# Side-chain recognition between a nanobody and a RidA family protein

The target was a RidA family protein from the Terrabacteria group, possibly a single domain of it. The site was a largely helical surface bordered by a strand, mixing small and hydrophobic side chains with arginines.

Target sequence: MGEGDFMAQARQVFRNLEAALAAVGADFGDVVKLTLFFTDRTDLAAFRQVRGEFIHPEQLPAMSAVQVAGLVQDDLLLELEAVAVVAD

Starting nanobody: EVQLVESGGGLVQPGGSLRLSCTASGMISRINAMGWYRQAPGNQRELAATIFSSGVINYADSVKGRFTISRDKNTVYLQMNSLKPEDTAVYYCHLDLDEYEVNGPEYWGQGTQVTVSS

Every structure and every statement about binding here came from computational prediction, and none from measurement. Residues are numbered sequentially along each chain, without an antibody numbering scheme.

At the start, the binder's Phe52, in the CDR2 loop, lay against target Met7, Ala45 and Ala46, while its Leu47, Thr50 and Asn58 met target Gln49. In CDR3, Asp96 formed a salt bridge with target Arg48, and Val102 rested on target Leu44, Phe47, Met63 and Ala65. Each variant was made from the best design so far, the parent, and compared with it.

## CDR2 and the neighbouring loops

For p.Val56Tyr in CDR2, the computed result was tighter binding. Valine had made no steady target contact, whereas tyrosine packed against target Glu3 and Gly4. The longer side chain probably bridged a gap, and glycine offers an exposed backbone on which a ring can lie. Although binder Glu101 lost a backbone hydrogen bond to target Arg48, this variant became the parent.

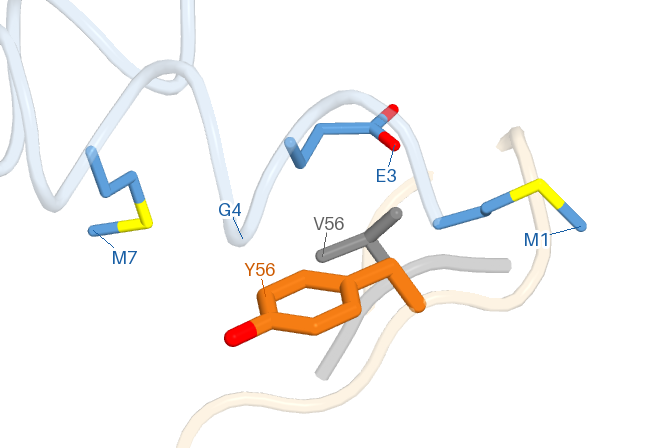
The p.Val56Tyr site with target Met1, Glu3, Gly4 and Met7; close-ups show the old side chain in gray, the new in orange and target residues in blue. Dashes in these pictures mark polar contacts in a single prediction; some don't hold up in repeat predictions, and the text doesn't count them.

The CDR2 pair p.Phe52Leu and p.Ser54Asn weakened predicted binding. In the parent, Phe52 had covered target Glu3, Met7, Ala45 and Ala46, and Ser54 had hydrogen-bonded to Glu3. The variant could not be placed reliably, so the fate of those contacts was unknown, and it was set aside.

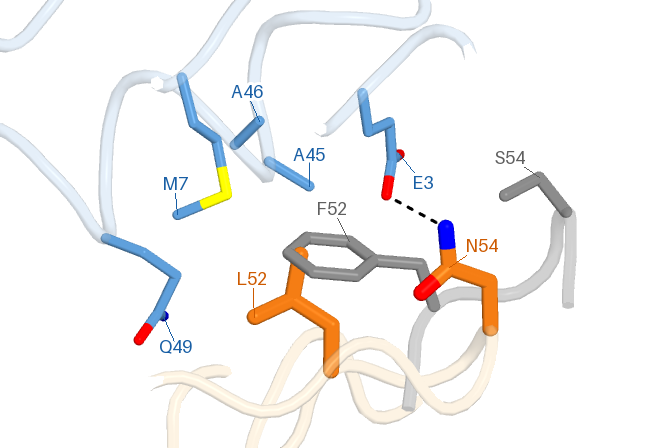
Mutations p.Phe52Leu and p.Ser54Asn with target Glu3, Met7, Ala45, Ala46 and Gln49.

Swapping in p.Asn32Ser in CDR1, with p.Tyr100Trp and p.Glu101Asp in CDR3, left predicted binding about the same. Ser32 only grazed target Ala45, on which asparagine had packed. Trp100 brushed target Arg41 and Leu44, where tyrosine had made no steady contact. Asp101 gained a backbone hydrogen bond to target Arg48, while binder Asn103 lost one to the target's Pro61 backbone. Gains and losses may have cancelled, and the parent stayed.

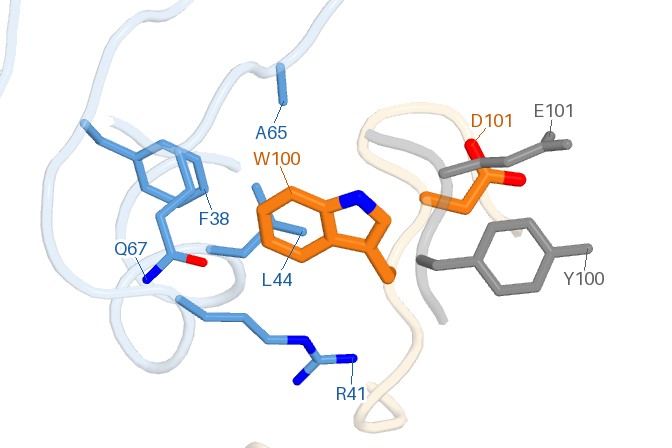
Mutations p.Tyr100Trp and p.Glu101Asp with target Phe38, Arg41, Leu44, Ala65 and Gln67.

Predicted affinity after p.Phe52Leu alone stood below the parent's. Leucine kept only target Ala46 among the ring's partners. The binder also lost the packing of Leu47 and the hydrogen bond of Thr50 at target Gln49, and new contacts with target Met7, Arg11 and Arg48 did not compensate. Hydrophobicity alone seemed insufficient on this patch, which probably needed the breadth of a ring. Phe52 was retained.

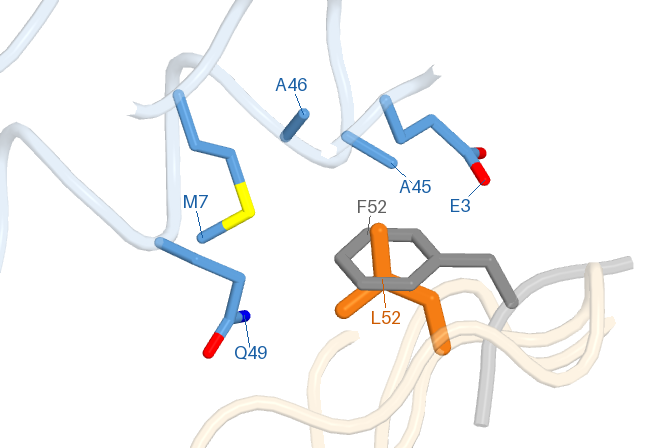
Mutation p.Phe52Leu with target Glu3, Met7, Ala45, Ala46 and Gln49.

## CDR3, CDR1 and the target's arginines

By prediction, p.Glu99Met with p.Asn103Arg in CDR3 made binding far weaker. Glu99 had scarcely reached target Leu44, but Asn103 had hydrogen-bonded to target Arg51 and the Pro61 backbone. No dependable pose emerged. A long cation beside Arg51 could have been repelled, although the two mutations were not separated, and neither was kept.

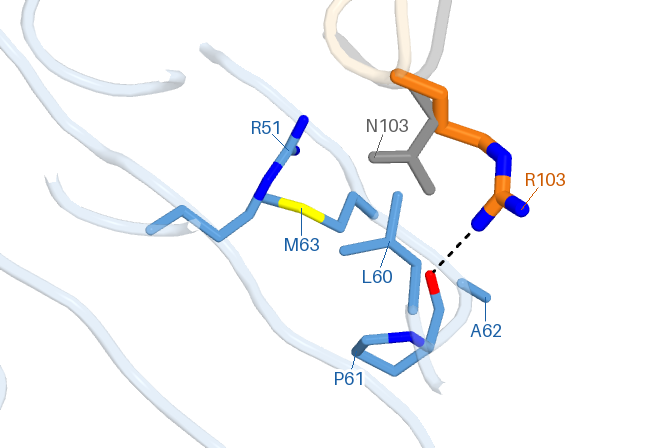
Mutation p.Asn103Arg with target Arg51, Leu60, Pro61, Ala62 and Met63.

With p.Asn32Asp, p.Phe52Val and p.Leu97Ile, one in each loop, predicted binding suffered greatly. Asn32 had rested on target Ala45 and Leu97 had only skimmed target Arg48. The variant's placement was uncertain. Valine, smaller even than leucine, plausibly left the Phe52 patch uncovered, but its share of the loss was unknown. The parent was unchanged.

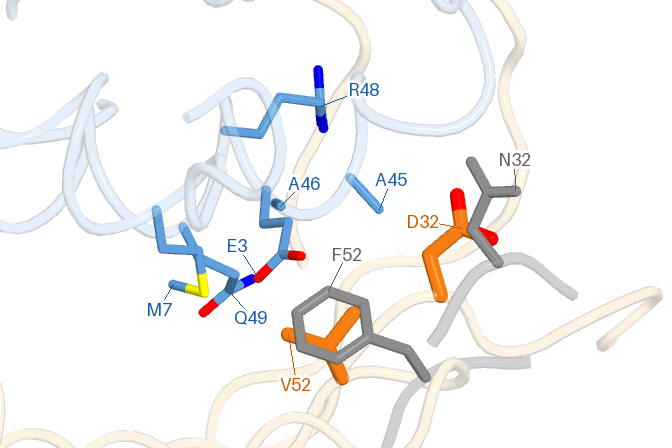
Mutations p.Phe52Val and p.Asn32Asp with target Glu3, Met7, Ala45, Ala46, Arg48 and Gln49.

Calculation for p.Asn32Ser with p.Glu101Asp gave tighter binding. Ser32 again eased away from target Ala45, and Asp101 replaced glutamate's marginal contact with a backbone hydrogen bond to target Arg48. The shorter acid may have helped the loop settle, though neither mutation was tested alone. This variant became the parent. The earlier triple differed only by Trp100, which had evidently cancelled the pair's benefit.

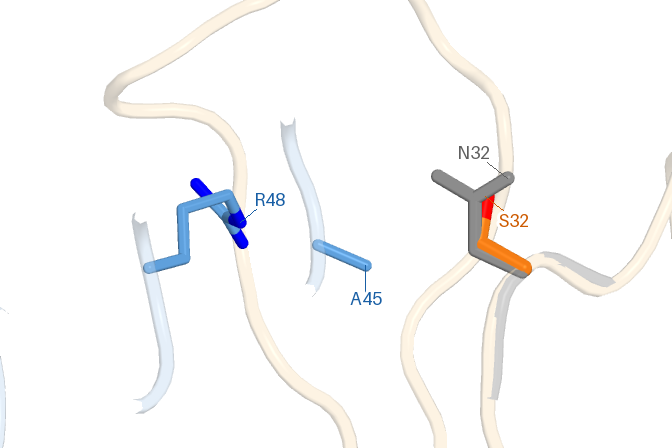
Mutation p.Asn32Ser with target Ala45 and Arg48.

The CDR3 mutations p.Asp96Gly and p.Tyr100Trp weakened modelled binding. Glycine gave up the salt bridge to target Arg48 and made no steady contact. Tyr100 had packed on target Arg41 in this parent, but tryptophan made only glancing contact, so the larger ring bought no extra packing. Either loss could have mattered, and the variant was dropped.

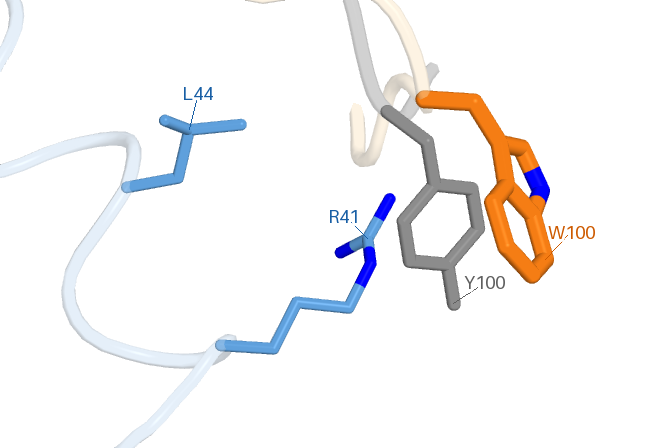
Mutation p.Tyr100Trp with target Arg41 and Leu44.

Introducing p.Gly104Tyr in CDR3 left a far weaker predicted binder. The glycine backbone had hydrogen-bonded to target Arg48, which tyrosine hardly reached. Neighbouring Asn103 traded its bonds to target Arg51 and Pro61 for one to the Met63 backbone. Glycine permits close approaches and backbone angles that other residues resist, so the ring probably distorted the loop. Gly104 stayed.

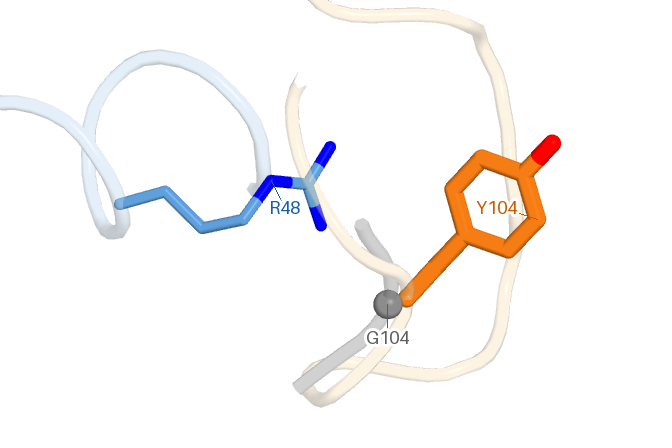
Mutation p.Gly104Tyr with target Arg48.

Computed affinity after p.Arg30Ser in CDR1, together with p.Asp96Gly and p.Tyr100Trp, fell far below the parent's. Position 30 made no steady target contact with either side chain, and Trp100 packed on target Arg41 as tyrosine had. Target Arg48 lost its salt bridge to binder position 96 but gained one to Glu106, while Asn103 lost its bond to target Pro61. These contacts did not readily explain so large a drop, and the variant was discarded.

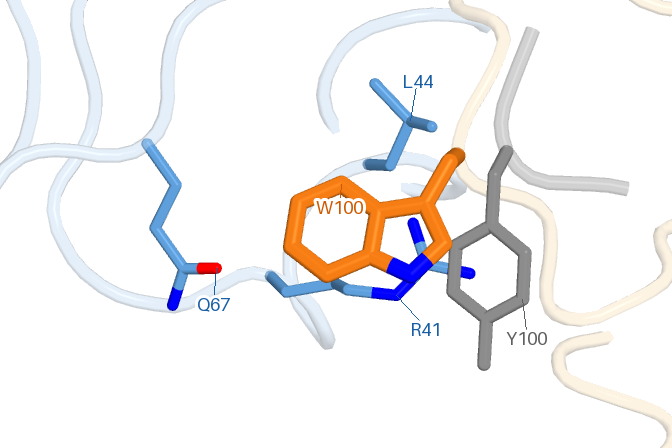
Mutation p.Tyr100Trp with target Arg41, Leu44 and Gln67.

## The surface around target Gln49 and Arg48

In the model, p.Thr50Asn in CDR2 with p.Asp101Met in CDR3 made binding much weaker. Asn50 still packed on target Gln49 but lacked threonine's hydrogen bond, a reminder that polar groups need the right geometry. Met101 lost the backbone bond to target Arg48, although binder Leu97 gained one, and Asn58 left target Met7. With both loops disturbed, the cost could not be apportioned, and the parent stood.

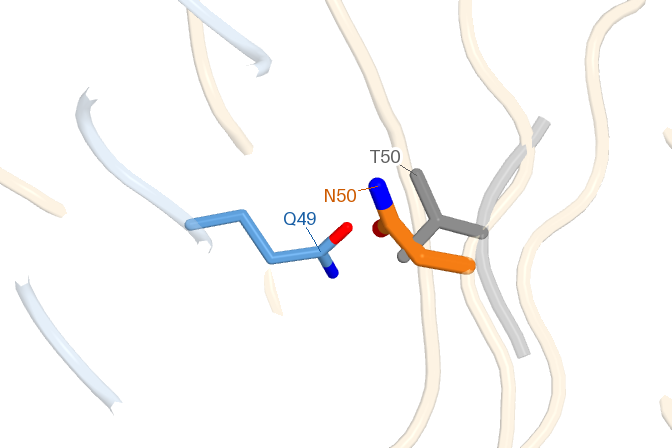
Mutation p.Thr50Asn with target Gln49.

As for p.Phe52Pro with p.Gly104Phe, predicted binding suffered severely. No trustworthy complex was obtained. Proline removed the ring that had spanned target Met7, Ala45 and Ala46, while phenylalanine added bulk where glycine had bonded to target Arg48. Both changes resembled earlier unfavourable ones, and neither was adopted.

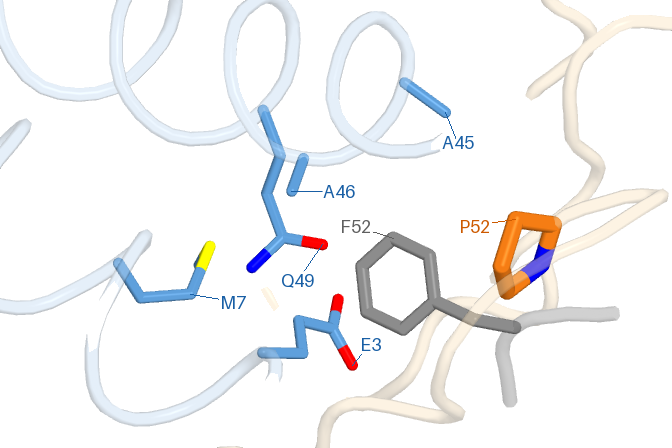
Mutation p.Phe52Pro with target Glu3, Met7, Ala45, Ala46 and Gln49.

The computation for p.Phe52Tyr, with p.Asp96Asn and p.Glu106Asp in CDR3, returned far weaker binding. The pose was unresolved. Tyrosine brought a hydroxyl to a mostly nonpolar patch, asparagine removed the charge that had paired with target Arg48, and aspartate shortened an acid already at the limit of its reach to that arginine. Any of these conservative-looking changes might have contributed, and the parent remained.

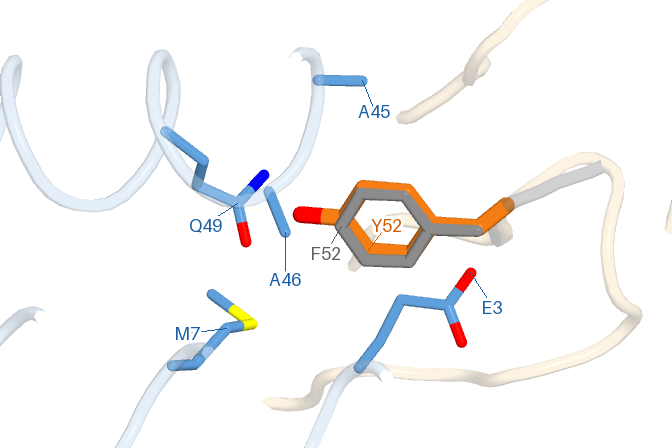
The variant carrying p.Phe52Tyr, laid onto the parent's pose, with target Glu3, Met7, Ala45, Ala46 and Gln49.

The combination of p.Arg30Ser in CDR1, p.Asn58Asp in CDR2 and p.Asp96Gly in CDR3 strengthened predicted binding. Asp58 kept asparagine's packing on target Met7 and hydrogen bond to Gln49, and added a salt bridge to Arg11. Ser30 made no steady contact. Gly96 surrendered its predecessor's salt bridge, but the backbones of binder Leu97 and Asp98 now bonded to target Arg48, perhaps helped by glycine's flexibility. Binder Phe52 gained packing on target Gln49, while Asn103 lost its bonds to target Arg51 and Pro61.

This variant became the parent. Ser30 and Gly96 had fared poorly alongside Trp100, suggesting that Asp58, the retained Tyr100, or both made the difference.

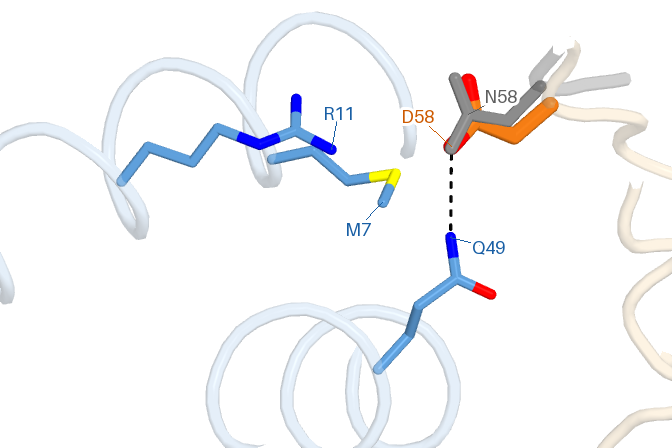
Mutation p.Asn58Asp with target Met7, Arg11 and Gln49.

Substituting p.Phe52Ala, p.Asp58Thr and p.Asp101Tyr produced a much weaker predicted binder. Its position on the target was uncertain. Alanine removed the central ring, threonine lacked the charge to pair with target Arg11, and tyrosine put bulk where Asp101's backbone had met target Arg48. The effects were inseparable, and none of the three was kept.

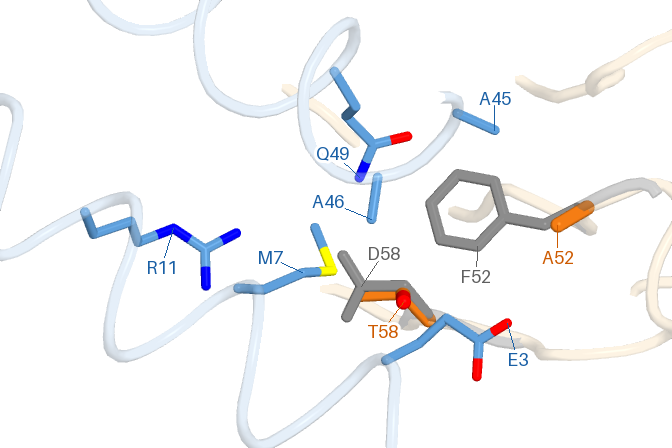
The variant carrying p.Asp58Thr and p.Phe52Ala, laid onto the parent's pose, with target Glu3, Met7, Arg11, Ala45, Ala46 and Gln49.

## The CDR3 backbone and tip

Expected affinity after p.Ser32Asn, p.Asp101Asn and p.Pro105Leu lay far below the parent's. Ser32 had only brushed the target, whereas Asp101 and Pro105 had both bonded to target Arg48 through their backbones. No reliable pose was found. Losing a nearby negative charge and proline's rigidity may have unsettled the loop around the arginine. The parent was retained.

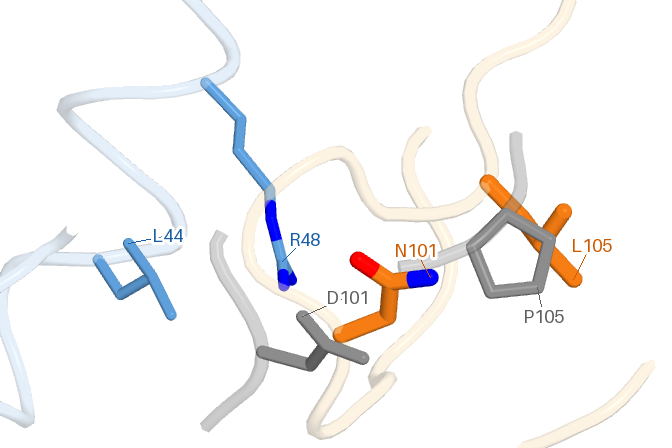
Mutations p.Asp101Asn and p.Pro105Leu with target Leu44 and Arg48.

According to the prediction, p.Ser32Met, p.Val102Gln and p.Asn103Glu made binding far weaker. Val102 had packed among target Leu44, Phe47, Met63 and Ala65, and Asn103 had bonded to the Met63 backbone. The variant could not be positioned with confidence. Polar glutamine probably suited that hydrophobic cluster poorly, but the longer side chains at 32 and 103 could also have interfered. It was not carried forward.

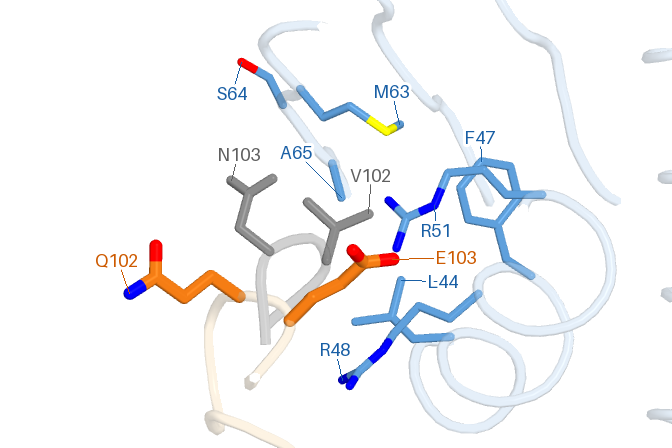
The variant carrying p.Val102Gln and p.Asn103Glu, laid onto the parent's pose, with target Leu44, Phe47, Arg48, Arg51, Met63, Ser64 and Ala65.

## The interface as a whole

The best design carried p.Arg30Ser, p.Asn32Ser, p.Val56Tyr, p.Asn58Asp, p.Asp96Gly and p.Glu101Asp. Its modelled interface was confident, and its predicted binding was far stronger than that of the starting nanobody.

Final nanobody: EVQLVESGGGLVQPGGSLRLSCTASGMISSISAMGWYRQAPGNQRELAATIFSSGYIDYADSVKGRFTISRDKNTVYLQMNSLKPEDTAVYYCHLGLDEYDVNGPEYWGQGTQVTVSS

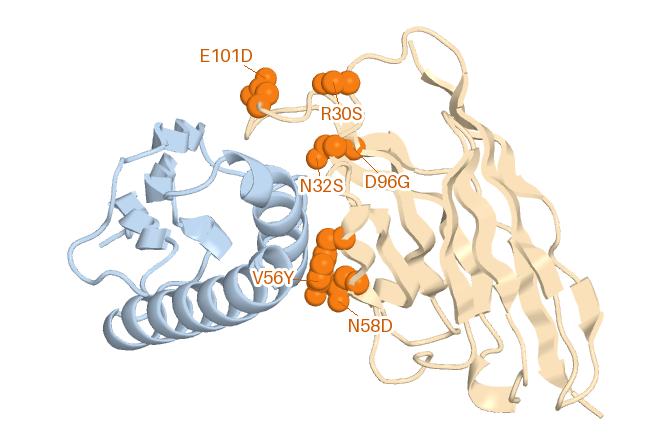
The whole final complex, with the target in pale blue, the binder in pale orange and side chains that differ from the start as orange spheres.

On the CDR2 side, the predictions favoured phenylalanine at binder position 52, over target Met7, Ala45 and Ala46, and tyrosine at 56, against Glu3 and Gly4. Short polar side chains completed this face: Thr50 bonded to target Gln49, Ser54 to Glu3, and Asp58 paired with Arg11.

In CDR3, they favoured a loop that surrounded target Arg48 with backbone hydrogen bonds, from binder positions 97, 98, 101, 104 and 105, joined by a salt bridge from Glu106. Hydrophobic Val102 sat against target Leu44, Phe47, Met63 and Ala65, and Tyr100 lay on Arg41.

The clearest things to avoid, by these predictions, were leucine in place of the ring at 52, an aromatic side chain at 104, and tryptophan at 100. Other replacements at 52, a polar residue at 102, a cation at 103 and loss of the acid at 101 also looked unfavourable, though only in combinations that left their individual costs unknown.